A methionine on a β-strand, with leucine and valine nearby and acidic loops at the margins, marks the site studied here on a putative lipoprotein from Enterobacterales. The binder is a 120-residue nanobody.

Target sequence: MKTRFLLMPALFGVALLAGCTSDYVMATKDGQMILTDGKPEIDKTTGLIRYTDERGNERQINGNDVSQIIER

Starting nanobody: QLQLVESGGGLVQAGGSMRLSCAASGTEDPNFMGWHRQAPGKQRELVARIAYSLTYYDDSVKGRFTISRDNTKNTVYLQMNSLKVEDTAVYYCAASSRSVLGPDDDYEYWGQGTQVTVSS

Predicted starting complex, target first:
Amino acid sequence: MKTRFLLMPALFGVALLAGCTSDYVMATKDGQMILTDGKPEIDKTTGLIRYTDERGNERQINGNDVSQIIER
Amino acid sequence: QLQLVESGGGLVQAGGSMRLSCAASGTEDPNFMGWHRQAPGKQRELVARIAYSLTYYDDSVKGRFTISRDNTKNTVYLQMNSLKVEDTAVYYCAASSRSVLGPDDDYEYWGQGTQVTVSS
């Protein structure tokens, strides 16, 4: 559970907390182990996987390079 | 802080088996652990990694080595079967709480190494 954002005064704080994300781990075919913030999203049209890294940055990786994805 | 203590190395005949252990102690619970090895005159190379249920093995050891982790003891193991003379090296345990993106340069903690010698 990494990040909570308050988008409006008081009233939205509860709603943002209800949106807590789980961490995932992706393993690549060459041995990288990637911790994500939230579920990676697979674009079936491009074959790219988009994920948020542990610093909060959006990243992309070729889905052909990923061997396994698990929720921790 | 995390300290890694390896054990289990030694001399073994080719075709034999050996199990290495790496006990992690300290205030951190690392997400990623792995084994690397360095043969004389060579660069250290990745052998295996484990994170939760995910494992990775170098092609040179697939089917012969098995990495596992006992989370209750915070200990990682490397079971080495069908050992070859080419497996002779110092084996290092490594651990990280952060993603491991390079072969060996992203690990935060390293053990001192344990010698494995495979004789023919």

All structures, and all verdicts on whether binding rises, falls or holds, are computed rather than measured. Numbering is sequential along each chain and follows no antibody scheme. Each candidate is made from the parent, the best design so far. Mutated residues are always the binder's, and the residues they contact are the target's.

## Candidate 1

Binder Ser99 hydrogen-bonds to target Leu35 and Glu54, while Thr55 and Ser97 only graze the target. Does mutating Thr55 to Gln, Ser97 to Asn and Ser99 to Lys weaken or strengthen binding?

Result: Neither; predicted binding is about steady, and the parent stays. Lys99 bonds backbone to backbone with Leu35 and rests against Glu54, and the Gln55 backbone bonds to Gln68. Binder Val100 and Leu101 lose backbone hydrogen bonds, so gains and losses may cancel.

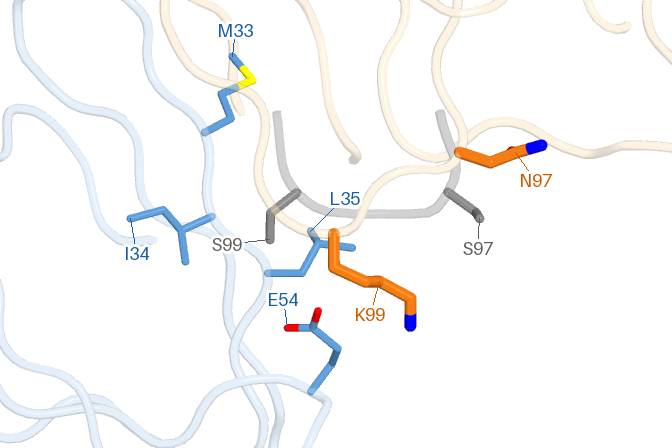
Ser99 to Lys and Ser97 to Asn near target Leu35 and Glu54, with old side chains gray, new ones orange and target residues blue. Dashes in these pictures mark polar contacts in a single prediction; the text goes by what most predictions agree on, which may be fewer bonds.

## Candidate 2

Binder Tyr56 lies against target Asp30 and Gly31; Thr55 and Arg98 make only glancing contact. Would you expect Thr55 to Leu, Tyr56 to Gln and Arg98 to Lys to help the binder engage?

Result: No, they are predicted to hinder engagement. Neither Leu55 nor Gln56 holds a contact, and binder Leu101 leaves Ile34. Losing the flat aromatic face against the target loop is a plausible cause.

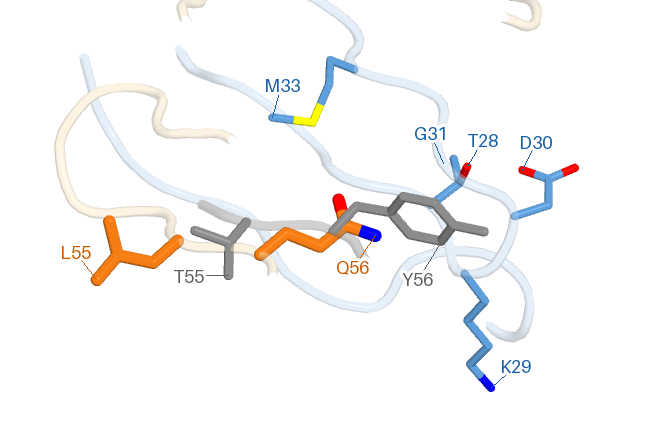
Tyr56 to Gln and Thr55 to Leu near target Asp30, Gly31 and Met33.

## Candidate 3

Binder Arg49 bonds to the target's Gly31 backbone and leans on Met33. Leu54 covers Val25, Ala27, Met33, Gln68 and Ile70, while Thr55 and Ser97 are marginal. Do Arg49 to Asn, Leu54 to Phe, Thr55 to Phe and Ser97 to Arg weaken the interaction?

Result: Yes, the modelled interaction weakens. Asn49 keeps the hydrogen bond but misses Met33, and Phe54 finds no new partners. Shorter reach at 49 or extra bulk at 54 could be responsible.

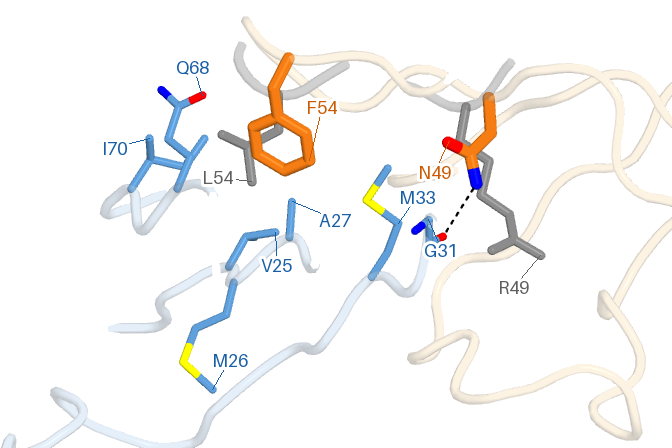
Leu54 to Phe and Arg49 to Asn with target Val25, Gly31, Met33 and Ile70.

## Candidate 4

Binder Leu54 spans the strand surface around target Val25, whereas Gly102 and Glu108 have no lasting contacts. Do Leu54 to Ala, Gly102 to Thr and Glu108 to Asp weaken or strengthen binding?

Result: They strengthen predicted binding, and this becomes the parent. Ala54 touches only Val25, and binder Ser99 gives up hydrogen bonds. However, Thr102 meets Gln32, binder Asn31 and Tyr52 reach Leu35, and Ser53 reaches Ile70. A smaller residue at 54 may let its neighbours settle closer, though its effect is not isolated.

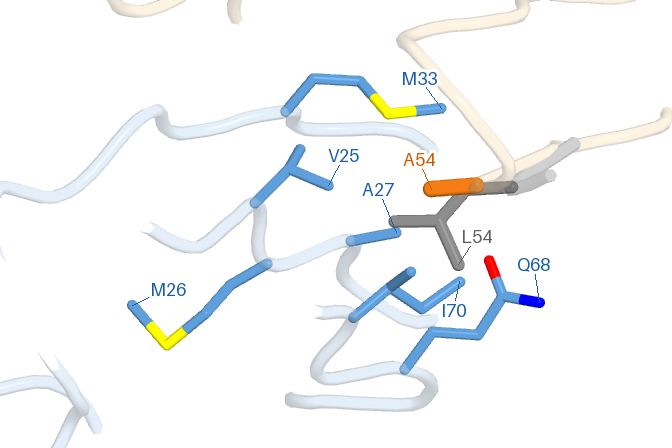
Leu54 to Ala facing target Val25, Ala27, Met33 and Ile70.

## Candidate 5

Binder Ser53 touches target Ile70, Ser99 sits against Leu35 and Glu54, Pro103 lies along Asp30 to Gln32, and Asp104 has no stable partner. Should Ser53 to Ala, Ser99 to Asp, Pro103 to Gly and Asp104 to Ala help engagement?

Result: Yes, they are predicted to help, and all four carry forward. Ala53 and Asp99 keep the earlier contacts, including a backbone bond from 99 to Leu35. Gly103 loses the proline's contacts, and Asp99 sits near the like-charged target Asp53, so the contacts do not explain the gain.

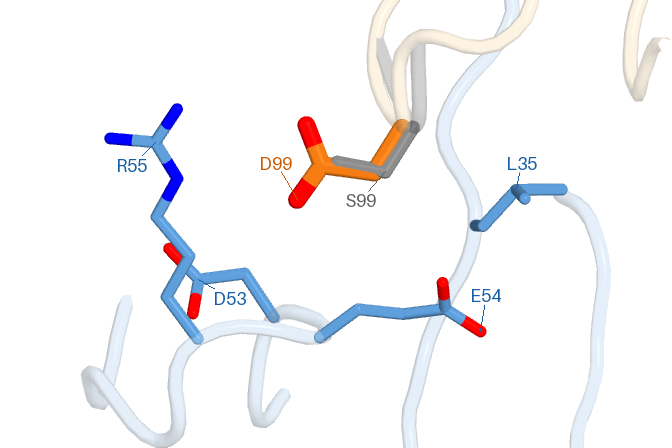
Ser99 to Asp beside target Leu35, Asp53 and Glu54.

## Candidate 6

Binder Ala53 rests on target Ile70 and Thr102 on Gln32; Glu28 and Gly103 hold no contact. Do Glu28 to Gly, Ala53 to Gly, Thr102 to Gly and Gly103 to Pro weaken the interaction?

Result: No, the computed interaction is essentially unaffected, and the parent is kept. Gly53 and Gly102 only brush the target, but Pro103 meets Asp30 and Gln32 and binder Tyr56 adds Lys29, perhaps in compensation.

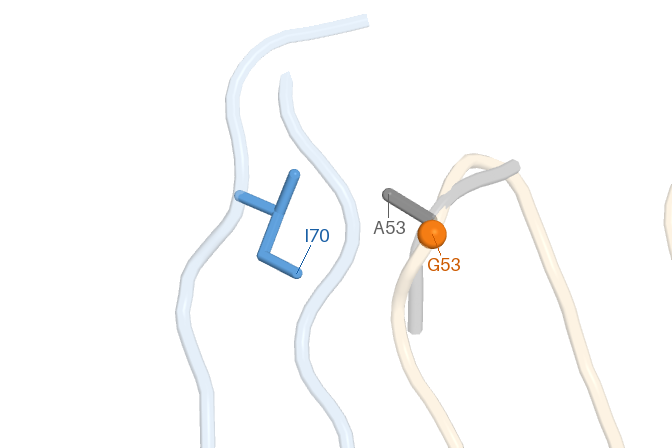
Ala53 to Gly beside target Ile70.

## Candidate 7

Binder Tyr52 lies against target Val25, Leu35 and Arg72, and Ala54 against Val25. Do Tyr52 to Asp and Ala54 to Met weaken or strengthen binding?

Result: They greatly weaken predicted binding. Asp52 forms a salt bridge with Arg72 but abandons the nonpolar contacts. Met54 spreads across the strands, while binder Ala53 loses Ile70 and Thr55 loses its backbone bond to Gln68. The charge pair apparently cannot offset a missing ring, a displaced loop, or both.

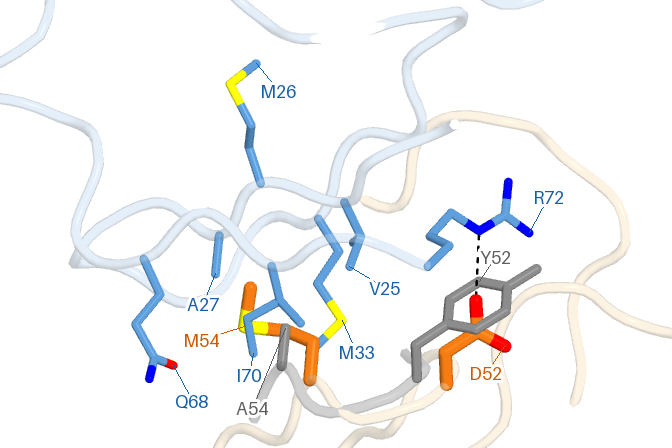
Ala54 to Met and Tyr52 to Asp with target Val25, Ile70 and Arg72.

## Candidate 8

Binder Leu101 pairs its backbone with that of target Met33, and Ser97 has no persistent contact. Would you expect Ser97 to Leu and Leu101 to Ile to help engagement?

Result: Yes, they are expected to help, giving a new parent. Ile101 keeps the backbone bond and also nestles against Met33, while Leu97 finds no steady partner. Isoleucine's β-branched side chain favors an extended backbone, which may suit pairing with a strand, although Leu97 could contribute indirectly.

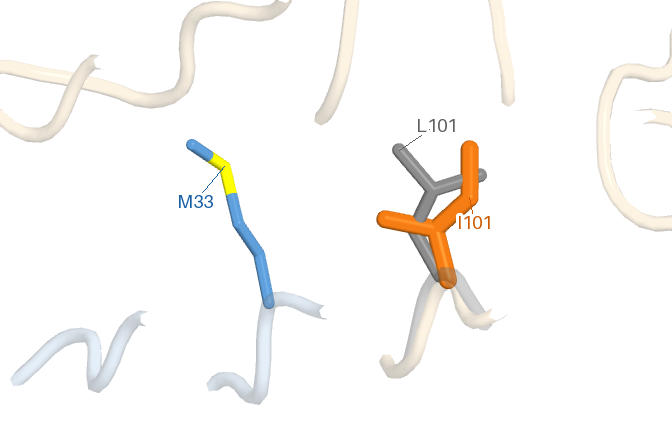
Leu101 to Ile beside target Met33.

## Candidate 9

Binder Ala53 touches target Ile70, Ala54 touches Val25, and Tyr56 covers Asp30 and Gly31. Do Ala53 to Trp, Ala54 to Met and Tyr56 to Lys weaken the interaction?

Result: Yes, the predicted interaction weakens severely. No reliable binding arrangement emerges, so new contacts cannot be read. Two large side chains in place of alanines probably crowd the strands, and the Tyr56 ring is gone too.

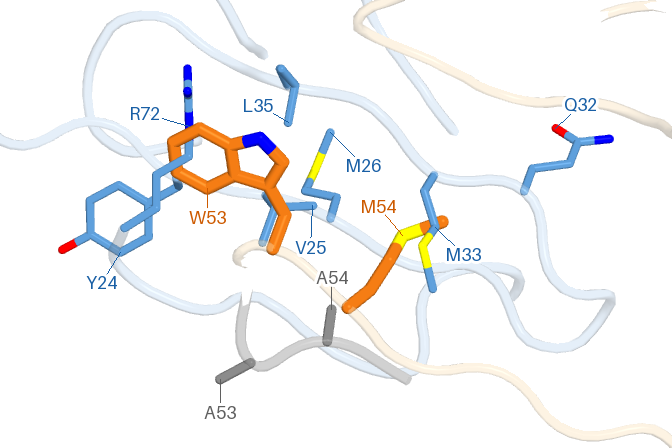
Ala53 to Trp and Ala54 to Met, laid onto the parent's pose, near target Val25, Met33 and Leu35.

## Candidate 10

Binder Tyr52 contacts target Leu35 and Arg72, Ala54 contacts Val25, and Asp99 contacts Leu35 and Glu54. Do Tyr52 to Arg, Ala54 to Arg and Asp99 to Thr weaken or strengthen binding?

Result: They weaken computed binding sharply, and the binder cannot be placed with confidence. The arginines would bring bulk and positive charge to a largely nonpolar patch beside target Arg72, a likely mismatch.

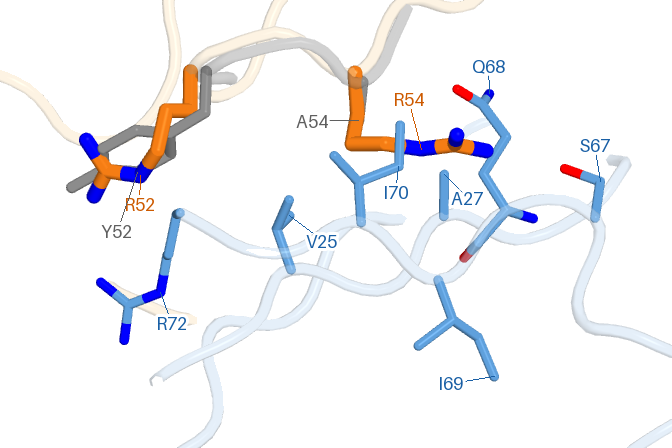
Ala54 to Arg and Tyr52 to Arg, laid onto the parent's pose, near target Val25, Ile70 and Arg72.

## Candidate 11

Binder Arg49 and Ile101 press on target Met33, Ala51 skims it, and Asp99 bonds to Leu35. Should Arg49 to Trp, Ala51 to Tyr, Asp99 to Met and Ile101 to Tyr help engagement?

Result: No, they are predicted to hinder it badly, leaving no trustworthy model of the complex. Aromatic rings often suit methionine, but three more around Met33 may simply overfill the space.

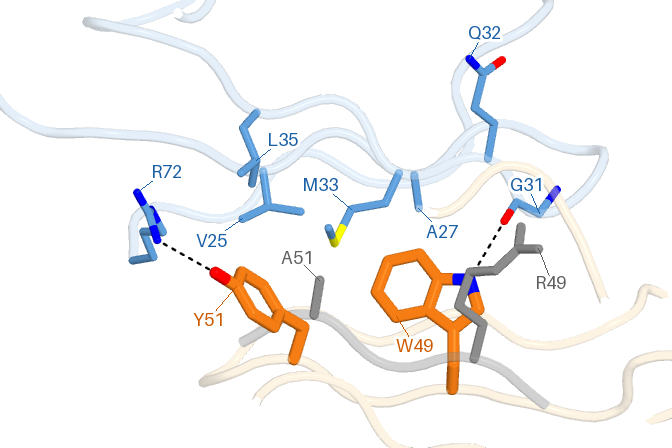
Arg49 to Trp and Ala51 to Tyr with target Val25, Gly31 and Met33.

## Candidate 12

Binder Asp99 bonds to the target's Leu35 backbone and lies against Leu35 and Glu54; Ile101 holds Met33. Do Asp99 to Glu and Ile101 to Leu weaken the interaction?

Result: Yes, the modelled interaction is far weaker. Both backbone bonds survive, but Glu99 no longer fits against Leu35, nor Leu101 against Met33, and Glu99 remains near the acidic Glu54. Side-chain shape seems to matter here even when the chemistry is conserved.

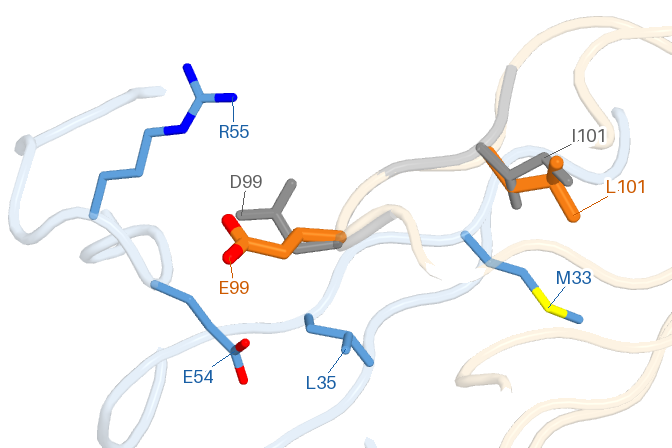
Asp99 to Glu and Ile101 to Leu along target Met33, Leu35 and Glu54.

## Candidate 13

Binder Ala54 sits on target Val25, and Thr102 on Gln32. Do Ala54 to Phe and Thr102 to Asn weaken or strengthen binding?

Result: They weaken predicted binding greatly, and the binder's placement becomes uncertain. A rigid ring at 54 may prop the loop off the strands, though Asn102 could share the blame.

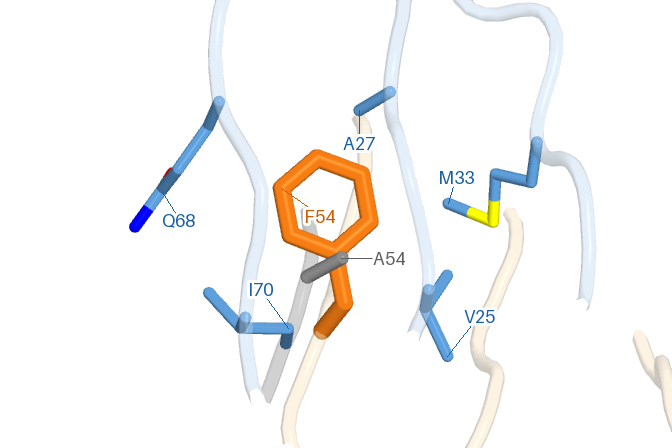
Ala54 to Phe facing target Val25, Met33 and Ile70.

## Candidate 14

Binder Ala54 touches only target Val25, while Ile101 both bonds to and leans on Met33. Would you expect Ala54 to Leu and Ile101 to Leu, both starting residues, to help engagement?

Result: No, they are expected to hinder it. Leu54 reaches Val25, Met26, Ala27, Gln68 and Ile70, yet binder Thr55 loses its bond to Gln68, and Leu101 keeps only its backbone bond. As with methionine, bulk at 54 seems to win contacts at a neighbour's expense.

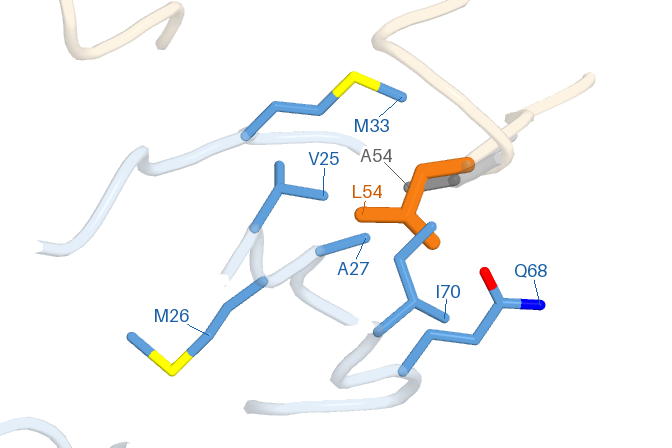
Ala54 to Leu with target Val25, Gln68 and Ile70.

## Candidate 15

Binder Phe32 covers target Met33 and Leu35, Ile50 grazes Met33, Tyr52 meets Leu35 and Arg72, and Tyr56 meets Asp30 and Gly31. Do Phe32 to Ile, Ile50 to Val, Tyr52 to Phe and Tyr56 to Lys weaken the interaction?

Result: Yes, the predicted loss is large, with no dependable structure to inspect. Removing two interface rings and the hydroxyl of a third probably strips away too much contact, but the individual costs are unknown.

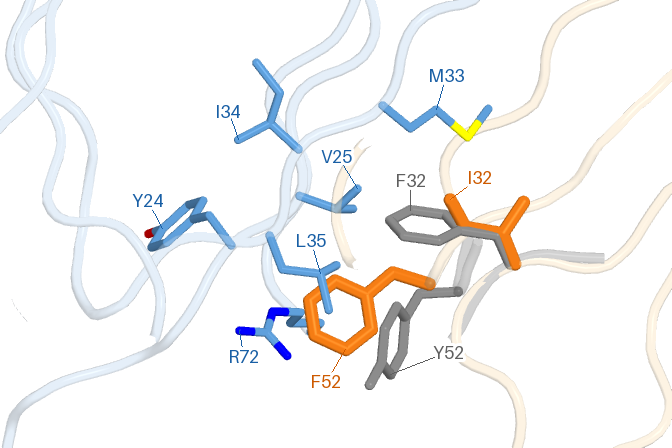
Tyr52 to Phe and Phe32 to Ile, laid onto the parent's pose, near target Met33, Leu35 and Arg72.

## Candidate 16

Binder Arg49 bonds to target Gly31 and lies on Met33, while Tyr56 covers Asp30 and Gly31. Do Arg49 to Ser and Tyr56 to Thr weaken or strengthen binding?

Result: They weaken computed binding substantially. Ser49 loses the hydrogen bond and scarcely reaches Met33. Thr56 touches Gly31 and Met33 but not Asp30, and binder Ala51 gains Met33. The shorter side chains appear unable to grip the target loop.

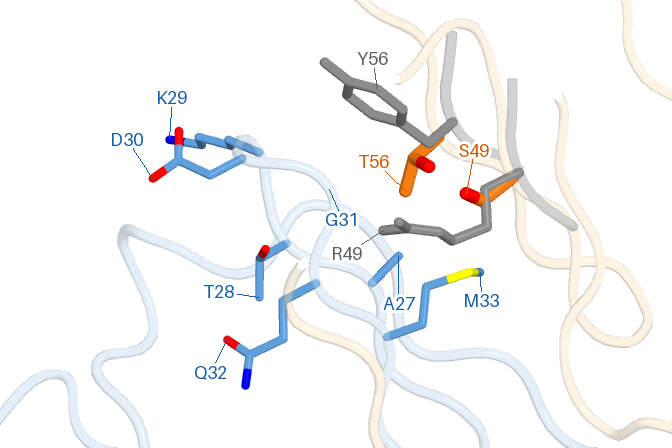
Tyr56 to Thr and Arg49 to Ser beside target Asp30, Gly31 and Met33.

## Candidate 17

Binder Asn31 touches target Leu35, Arg49 holds Gly31 and Met33, Thr55 bonds to Gln68, and Val100 rests on Ile34. Should Asn31 to Ser, Arg49 to Leu, Thr55 to Ile and Val100 to Asp help engagement?

Result: No, predicted engagement is much poorer. Ile55 keeps the backbone bond, but Leu49 cannot bond to Gly31, Ser31 only skims Leu35, and binder Ile101 loses its packing against Met33. Asp100 also puts a charge against nonpolar Ile34, which is probably costly.

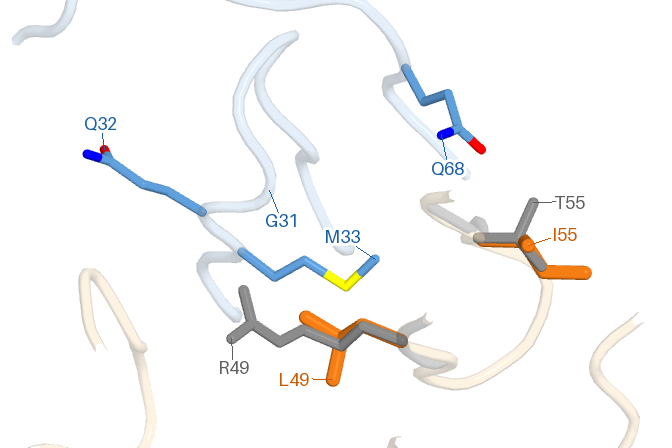
Arg49 to Leu and Thr55 to Ile with target Gly31, Met33 and Gln68.

## Candidate 18

Binder Asn31, Phe32, Val100 and Ile101 together enclose the target strand from Met33 to Leu35. Do Asn31 to Tyr, Phe32 to Trp, Val100 to Ser and Ile101 to Leu weaken the interaction?

Result: Yes, the computed interaction weakens drastically, and no convincing complex is found. Larger rings in CDR1 may crowd the strand while the CDR3 mutations loosen its nonpolar cover.

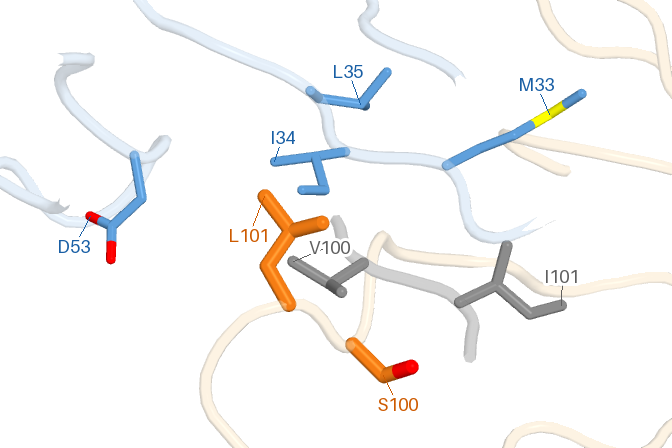
Ile101 to Leu and Val100 to Ser, laid onto the parent's pose, along target Met33, Ile34 and Leu35.

## What the predictions favor

Candidate 8 is the best design overall, with predicted binding far better than the start. It carries Ser53 to Ala, Leu54 to Ala, Ser97 to Leu, Ser99 to Asp, Leu101 to Ile, Gly102 to Thr, Pro103 to Gly, Asp104 to Ala and Glu108 to Asp, and its interface is modelled with confidence.

Final sequence: QLQLVESGGGLVQAGGSMRLSCAASGTEDPNFMGWHRQAPGKQRELVARIAYAATYYDDSVKGRFTISRDNTKNTVYLQMNSLKVEDTAVYYCAASLRDVITGADDYDYWGQGTQVTVSS

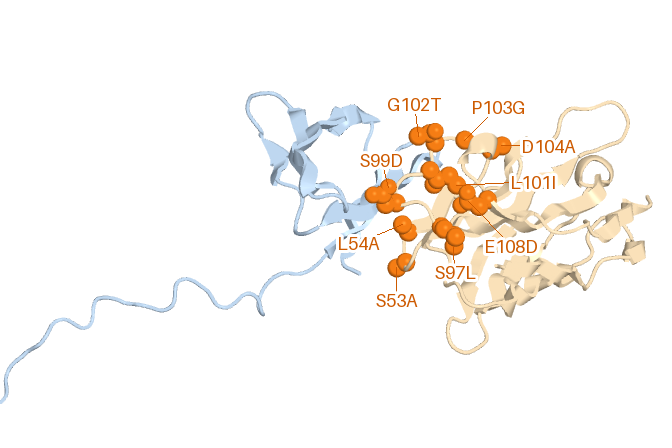
The final complex, with the target pale blue, the binder pale orange and side chains that differ from the start as orange spheres.

Every candidate combines mutations, so preferences at single positions are inferences. The predictions favor a binder that wraps the target strand from Gln32 to Leu35. In CDR3, Asp99 and Ile101 pair backbone hydrogen bonds with a close fit on target Leu35 and Met33, and nonpolar Val100 covers Ile34. In CDR1, Asn31 and aromatic Phe32 cover the same strand.

In CDR2, they favor a long hydrogen-bond donor, Arg49, that reaches target Gly31 while lying on Met33. They also favor rings at binder 52, against Leu35 and Arg72, and at 56, against Asp30 and Gly31. Small residues at 53 and 54 seem to let this loop lie close to target Ile70, Val25 and Gln68.

They disfavor bulk at binder 54, charged residues at 52 or 100, replacing Arg49 or the interface rings, and exchanging Asp99 and Ile101 together for Glu and Leu. On this surface, a side chain that lets its neighbours fit appears to be worth more than one that touches many residues itself.